# Side-chain requirements of a minibinder for a Bacterial toxin 35 domain

A lysine at the very end of the target chain distinguishes the site examined here, where it lies beside hydrophobic strand residues and an acidic pair. The target is a Bacterial toxin 35 domain-containing protein from Bacillota, and its partner is a helical minibinder of 64 residues. All structures and effects of mutation are inferred by computation rather than measured.

Target sequence: MYQQSVNDSDEDKPEDDSKETNKTLLLEQSQIYKELDNLSSNKIKHIIEGSKGSDHQWKKLVPNKNWNDIQRIIAEVMETGGDVPYKNTASKVKIINDELVQVVYAKMPNGRIRIGDAWVK

Starting binder sequence: GFSDRDKALYRDVLRRARRKGNSEALRLADAFERFYRRVGDNGDDDDDAQAIFRWFMRKIRRLA

Modelled complex:
């Protein structure tokens, strides 16, 4: 017996916690690295250093703040992190070596992601 | 900072996580406590801190 595609319109309930992963974006590592490779040098510098008054604290995980290691952490967080809203967009968060890492990204209409920023909280 | 209600939820969730005692619950409880303290020390109470707070609450609650 096949089910009719009638309608979720007669139930307007929020999904429970067991369905929280329905919105989880599953990302392949290659897609994430492709987007990281597209970042400008100015964006990379901002991710590494932050701005005045807003240190991104990468030294807590990567003492020399080299981009290759930060990149690897960002990719891990994007691939396996949890979903947390961030302002008008989205983020992934993950605890890595006892530090909370947050990566901010936008989902583009064509399905691609754009990495916006990342830091250790 | 966090509201009185959030402080009460924080304490209850930490108590429950520590009572369960498995290594994942204990690591999450410790990370949550460090996050909570940093928010308090910095005076940070923006929407980002609240979203991360709710993420910790969900993650600890889902541990069996």

The binder presents its second and fourth helices to the target. Each variant is built from, and compared with, the current lead, which is initially the starting design.

## 1. I52F, W55G and R62N

All three mutations fall in helix 4. Binder Ile52 rests on target Leu100 and Lys121, Trp55 covers target Val84, Val93, Ile95 and Leu100, and Arg62 hydrogen-bonds to the backbone of target Asp17. Once these mutations are made, the binder is predicted to bind far more loosely, and the variant is discarded. It has no reliable pose. Glycine removes the entire indole ring from a hydrophobic patch, a plausible cause, although the other mutations may contribute.

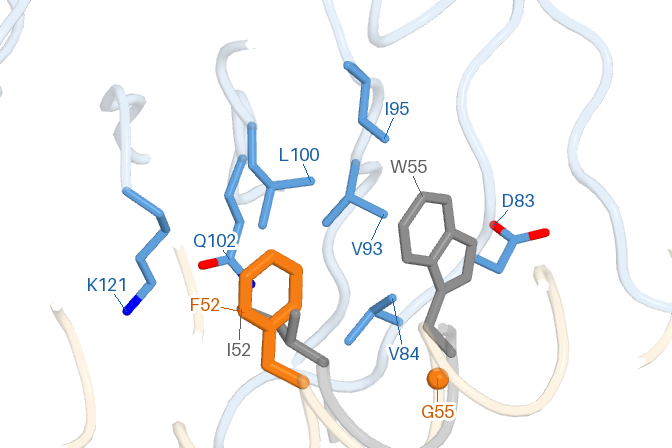
W55G and I52F are overlaid on the earlier pose, with old side chains in gray, new ones in orange, and target residues including Val84, Ile95 and Leu100 in blue. In every panel, a dashed line is a polar contact in that particular model; the description keeps to bonds found in a majority of the models.

## 2. F35Y, R38N and D48W

In helix 2, Phe35 grazes target Leu100, while Arg38 forms a salt bridge with target Glu99, lies near target Lys60, and meets target Lys121 through packing and a backbone hydrogen bond. Asp48, in helix 4, touches target Tyr86. The mutations greatly weaken predicted binding and are dropped. No bound arrangement emerges clearly, but asparagine, short and neutral, probably cannot replace the arginine's contacts.

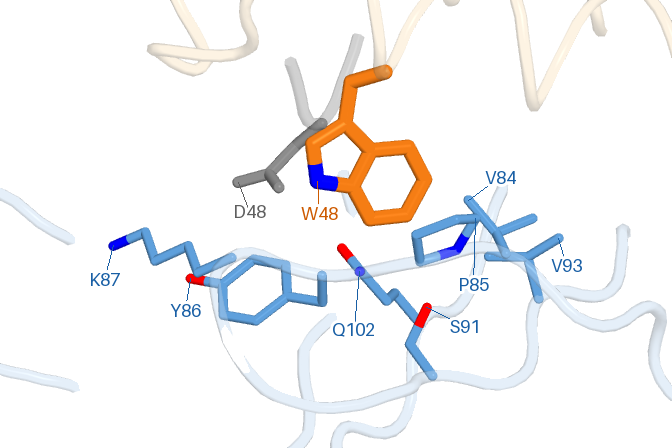
D48W is shown with target Pro85, Tyr86, Lys87 and Gln102.

## 3. R34S and R62Q

Both binder arginines hydrogen-bond to the target backbone, Arg34 at Asp98 and Arg62 at Asp17. The computed consequence is weakened binding, so the current lead stands. The variant's placement is uncertain, though serine may lack the reach and charge suited to the target's acidic Asp98 and Glu99.

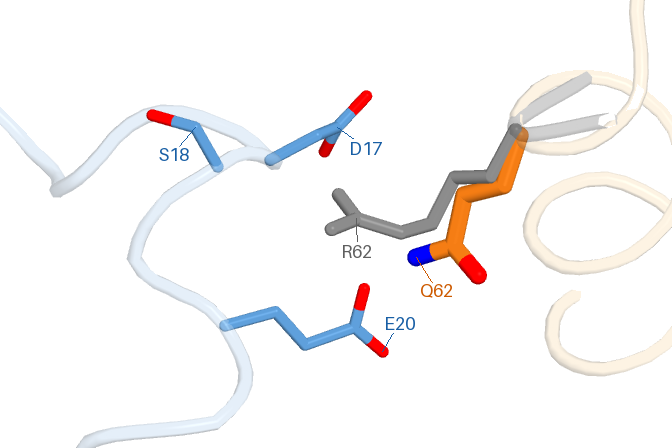
R62Q is overlaid on the earlier pose beside target Asp17, Ser18 and Glu20.

## 4. L28F, W55N and R62Q

Leu28, in helix 2, brushes target Ile95, while binder Trp55 spans the hydrophobic patch and Arg62 reaches target Asp17. With these mutations in place, the binder is expected to hold the target much more loosely, and none is kept. No dependable complex is available, but a small polar amide is presumably a poor substitute for tryptophan against aliphatic side chains.

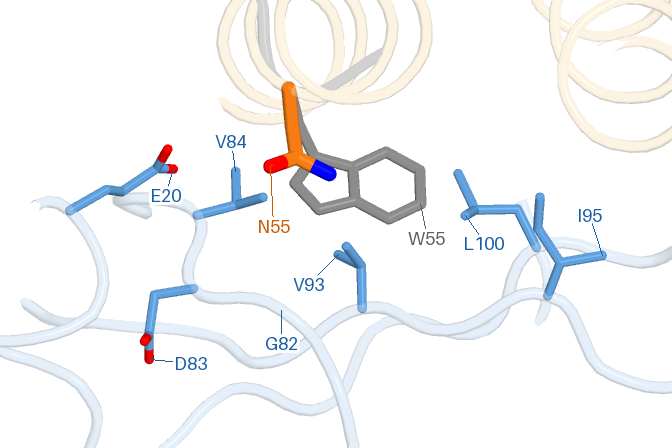
W55N is superimposed on the earlier pose with target Val84, Val93, Ile95 and Leu100.

## 5. I52R and R61K

Binder Ile52 lies against target Leu100 and Lys121, whereas Arg61, further along helix 4, has no persistent partner. The pair sharply weakens modelled binding and is rejected. Although the geometry is unresolved, I52R is the likelier cause, since it would place a positive charge between a leucine and a lysine.

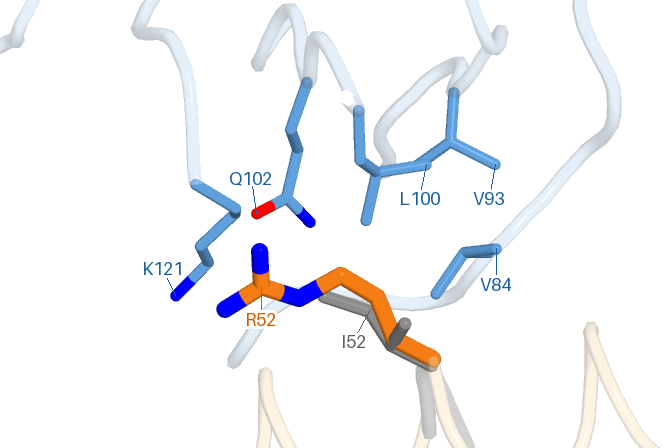
I52R is overlaid on the earlier pose near target Leu100, Gln102 and Lys121.

## 6. R27Y and R38N

On helix 2, Arg27 only skims target Asp98, while Arg38 engages target Glu99 and Lys121. The predicted consequence is much weaker binding, leaving the current lead unchanged. The variant finds no well-defined position. Removing two positive charges plausibly reduces the helix's attraction to the acidic pair.

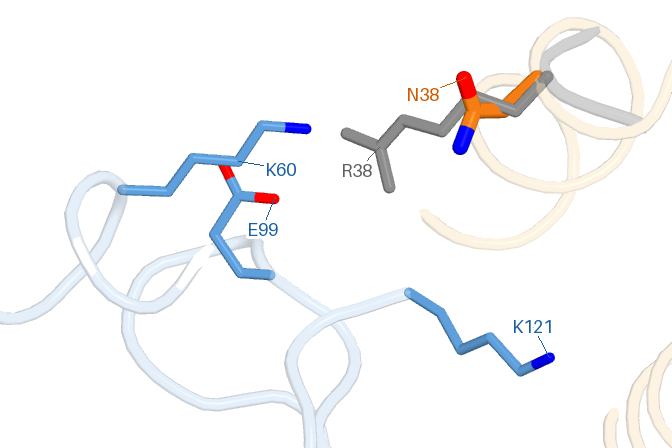
R38N is placed on the earlier pose with target Lys60, Glu99 and Lys121.

## 7. R38G and D48I

Binder Arg38 pairs with target Glu99 and touches target Lys121, and binder Asp48 leans on target Tyr86. Once both are replaced, the binder is predicted to bind far less tightly, and the variant is set aside. Its contacts cannot be assigned. Glycine cannot form the salt bridge and may also destabilize helix 2.

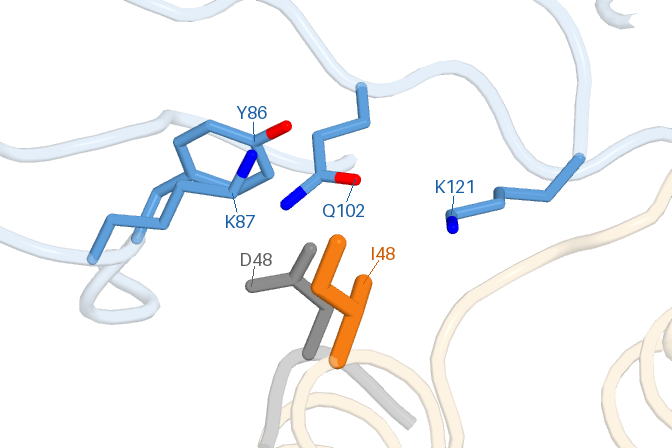
D48I is overlaid on the earlier pose beside target Tyr86, Lys87, Gln102 and Lys121.

## 8. R34I, R38K and R61V

Binder Arg34 bonds to the backbone of target Asp98, Arg38 bridges to target Glu99, and Arg61 makes no lasting contact. These mutations weaken predicted binding and are not retained. No trustworthy pose results. Keeping the charge at position 38 does not suffice here, perhaps because lysine offers fewer hydrogen bonds than arginine, or because isoleucine suits the acidic surface poorly.

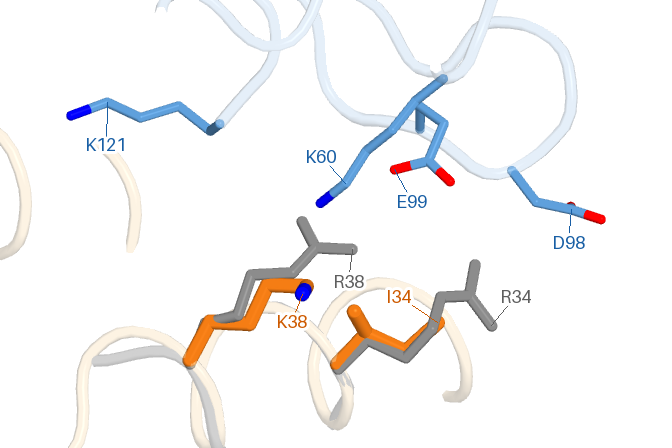
R38K and R34I are superimposed on the earlier pose with target Lys60, Asp98, Glu99 and Lys121.

## 9. R34K and K59Q

Binder Arg34 donates a hydrogen bond to the backbone of target Asp98, and Lys59, in helix 4, has no regular partner. The computed consequence is greatly strengthened binding, and this variant becomes the current lead.

Lys34 forms salt bridges with both target Asp98 and Glu99 and packs against the latter, while Gln59 remains unengaged. Binder Arg27 and Leu28 now rest on target Asn97 and Ile95, respectively. In exchange, Arg38 releases target Lys121, Phe56 leaves target Ile95, and binder Asp30 approaches the like charge of target Asp98. The double salt bridge probably explains the gain, with the compact ammonium group serving two carboxylates, although R34K is not tested alone.

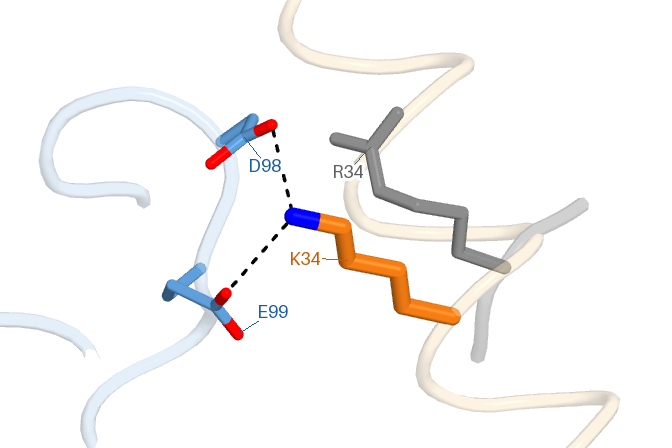
R34K is shown with target Asp98 and Glu99.

## 10. R38N and I52L

In the current lead, Arg38 lies against target Gln57, and Ile52 against target Leu100 and Lys121. With both changed, the binder is expected to bind much more loosely, so neither mutation is kept. Asn38 only brushes the target, and the contacts of Arg27 with target Asn97 and Lys34 with target Asp98 are lost. Leu52 keeps the isoleucine's partners and adds target Val84 and Gln102. The wider packing apparently fails to offset a loosened helix 2.

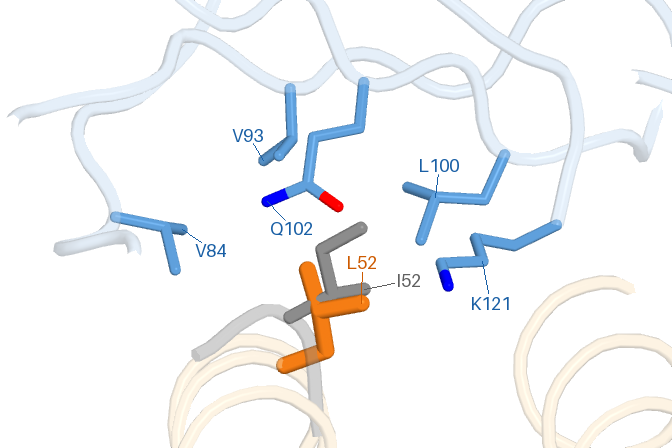
I52L is shown near target Val84, Leu100, Gln102 and Lys121, with the old binder overlaid on the new pose.

## 11. R27A, G40K and D48V

Binder Arg27 touches target Asn97, and Gly40 occupies a loop without stable target contact. Asp48 packs against target Tyr86 and now holds target Lys87 through a salt bridge and a backbone hydrogen bond. The mutations strongly weaken modelled binding and are abandoned. The pose is indeterminate, but a valine side chain can make neither polar interaction, which may account for part of the loss.

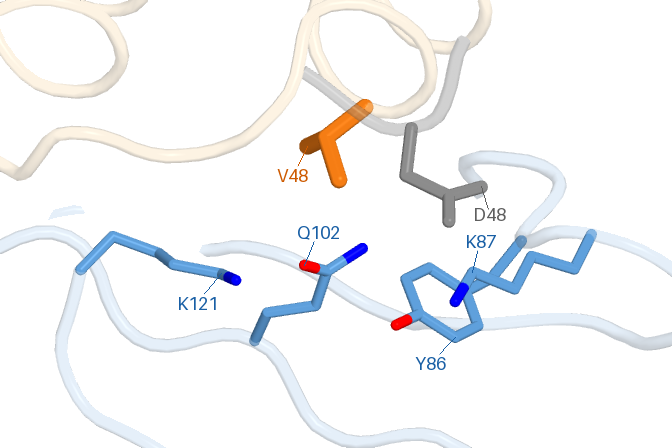
D48V is shown with target Tyr86, Lys87, Gln102 and Lys121.

## 12. D30T, D44K and R62A

Asp30, in helix 2, sits near the negative charge of target Asp98. Neither Asp44, in helix 3, nor Arg62 consistently touches the target in the current lead. The predicted consequence is strengthened binding, and all three mutations pass into the current lead.

Thr30 packs against target Asp98, and binder Arg38 regains its packing with target Lys121. Relief of repulsion between two carboxylates is the simplest interpretation, though indirect effects of the other two mutations cannot be excluded.

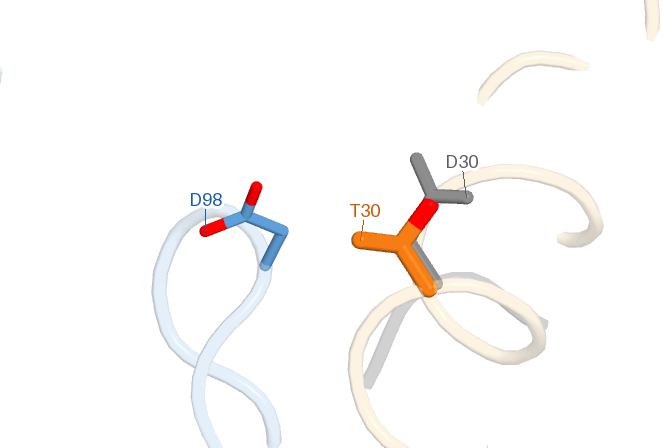
D30T is shown beside target Asp98.

## 13. Y36V, D48V and F53A

Binder Tyr36 and Phe53, in helices 2 and 4, make no sustained target contact, while Asp48 engages target Tyr86 and Lys87. Once these are mutated, the binder is predicted to bind more loosely, and the current lead is retained. Val48 touches both target residues but lacks the salt bridge and hydrogen bond, and Lys34 loses its bridge to target Asp98. New packing by binder Phe35, Arg38 and Phe56 seems insufficient compensation. Removing two aromatic rings might also disturb the binder's fold.

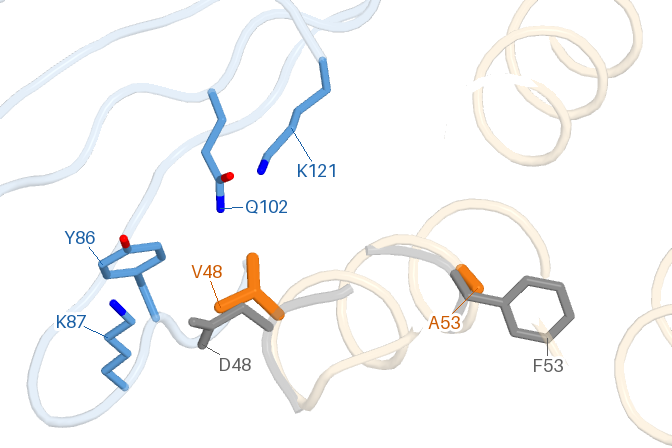
D48V and F53A are shown with target Tyr86, Lys87, Gln102 and Lys121.

## 14. K34T, A51R and W55Y

Binder Lys34 bridges the target's acidic pair, Ala51 in helix 4 touches target Pro85, and Trp55 covers the hydrophobic patch. The combination greatly weakens computed binding and is rejected. The binder shifts, and Thr34 has no stable partner. Tyr55 meets target Gly82, Val84 and Val93 but misses Ile95 and Leu100. Arg51 adds a hydrogen bond to the backbone of target Pro85, and Asp48 gains target Gln102 and Lys121, yet the lost bridges and reduced hydrophobic coverage probably outweigh these additions.

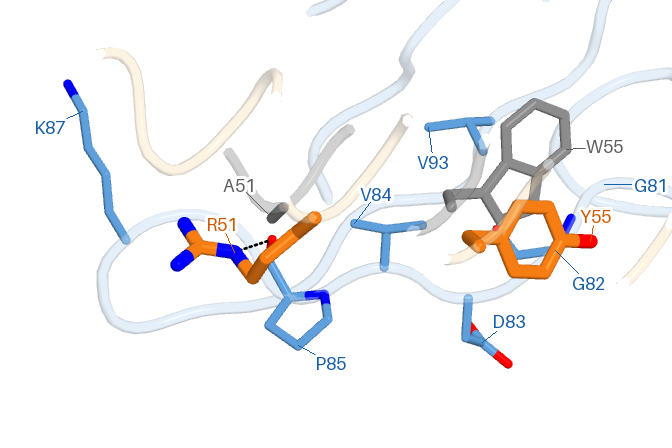
W55Y and A51R are shown with target Gly82, Val84, Pro85 and Val93.

## 15. R27F, A31T and R38Q

Along helix 2, Arg27 meets target Asn97, Ala31 fits against target Ile95 and Glu99, and Arg38 engages target Gln57, Glu99 and Lys121. The expected consequence is much weaker binding, and the variant is dropped. Without a settled pose the explanation is tentative: two positive charges disappear, and a branched threonine may crowd the space that alanine occupies.

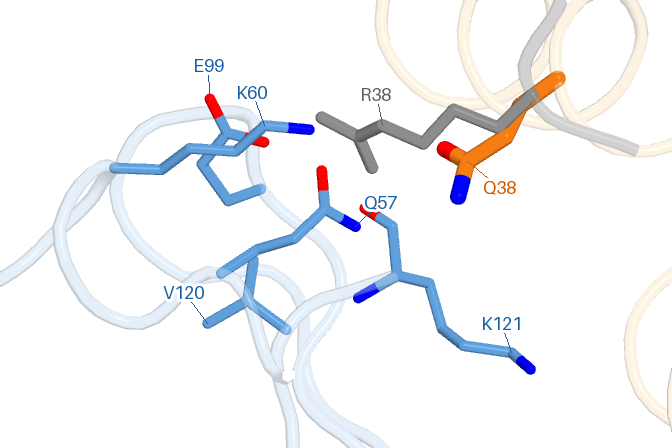
R38Q is shown with target Gln57, Lys60, Glu99 and Lys121.

## 16. R27V, R38Y and D48W

Binder Arg27 rests on target Asn97, while Arg38 and Asp48 form salt bridges with target Glu99 and Lys87, respectively. With these substitutions, the binder is predicted to bind far more loosely, so the current lead stays. Val27 makes only glancing contact. Tyr38 hydrogen-bonds to target Lys121, and Trp48 bonds to target Gln102 while packing against target Tyr86 and Lys121. Both salt bridges vanish, as does that between Lys34 and target Asp98, suggesting that aromatic contact cannot replace charge pairing here.

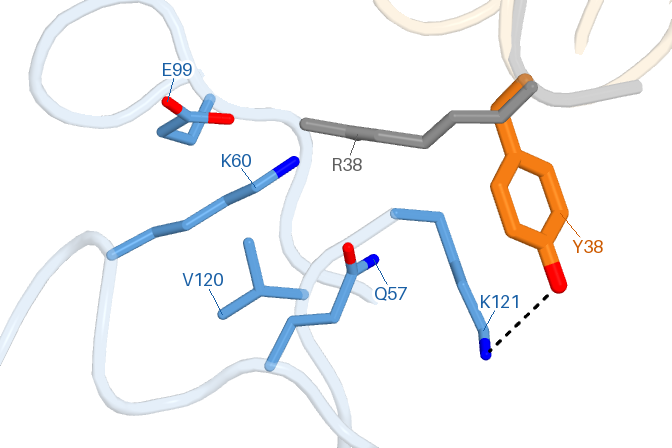
R38Y is shown among target Gln57, Lys60, Glu99 and Lys121.

## 17. L28M, K34N and A51F

Binder Leu28 contacts target Ile95, Lys34 pairs with target Asp98 and Glu99, and Ala51 abuts target Pro85. The mutations weaken predicted binding and are not carried forward. Met28 and Phe51 keep the same partners, whereas Asn34 substitutes hydrogen bonds to target Glu99 and the Asp98 backbone for the salt bridges. Binder Asp48 also loses its polar links to target Lys87. The loss of charge pairs on both helices is the likely cost.

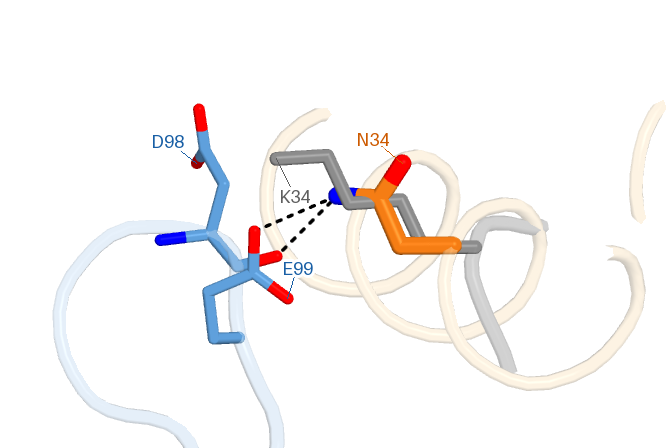
K34N is shown with target Asp98 and Glu99.

## 18. D48R, I52F and F56W

In helix 4, Asp48 pairs with target Lys87, Ile52 sits among target Leu100, Gln102 and Lys121, and Phe56 touches target Leu100. The modelled consequence is greatly weakened binding, and the variant is discarded. It cannot be placed with confidence. Arginine would face a like charge, and two enlarged side chains may hold the helix away from the target.

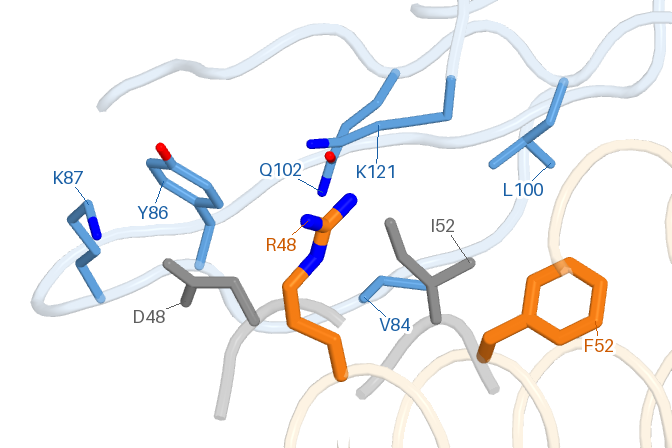
I52F and D48R are overlaid on the earlier pose with target Tyr86, Lys87, Leu100 and Lys121.

## 19. F35W, D48M and I52M

Binder Phe35 lightly contacts target Lys121, Asp48 holds target Tyr86 and Lys87, and Ile52 meets target Leu100, Gln102 and Lys121. Once all three change, the binder is expected to bind far less tightly, and the current lead is kept. No clear binding mode is obtained. Methionine cannot supply the salt bridge at position 48, and its flexibility may be a liability at position 52.

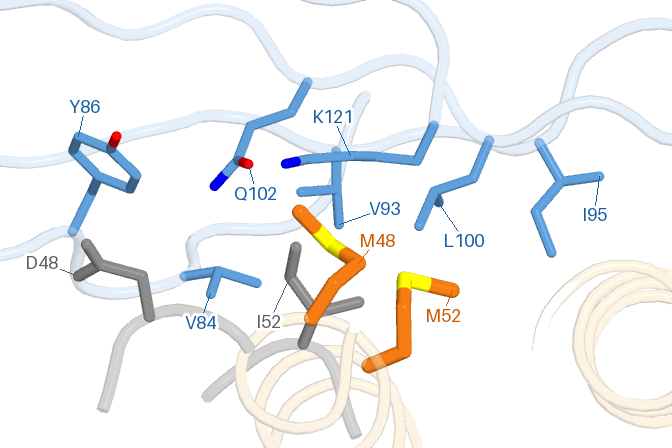
I52M and D48M are shown with target Tyr86, Leu100, Gln102 and Lys121.

## The resulting design and the preferences of the target

The best design overall is variant 12, which carries D30T, R34K, D44K, K59Q and R62A relative to the start. It is predicted to bind far more strongly than the starting design, through a confidently modelled interface.

Final binder sequence: GFSDRDKALYRDVLRRARRKGNSEALRLATAFEKFYRRVGDNGKDDDDAQAIFRWFMRQIRALA

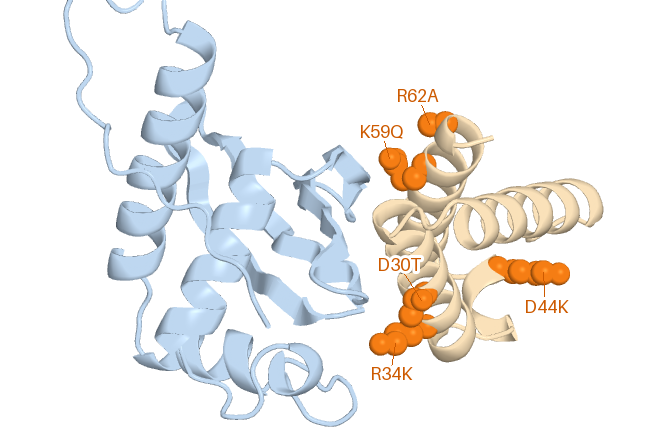
The final complex is shown with the target in pale blue, the binder in pale orange, and side chains that differ from the start as orange spheres.

Because every variant combines mutations, the preferences of individual positions remain inferences. On helix 2, the predictions favor lysine at position 34, bridging target Asp98 and Glu99, and arginine at 38, reaching target Gln57, Glu99 and Lys121. A neutral residue such as threonine suits position 30, next to target Asp98. Binder Arg27, Leu28 and the small Ala31 complete this face against target Asn97 and Ile95.

On helix 4, they favor aspartate at position 48 for target Tyr86 and Lys87, isoleucine at 52 for target Leu100, Gln102 and Lys121, and tryptophan at 55 across target Val84, Val93, Ile95 and Leu100. Binder Ala51 and Phe56 add flanking contacts, while positions 44, 59 and 62 accept the substitutions in the final design without engaging the target.

The predictions disfavor removing the charges at positions 34, 38 and 48, placing like charges opposite one another, shrinking Trp55, and introducing bulk or charge at position 52. Where a variant trades salt bridges for additional packing, its computed binding is weaker.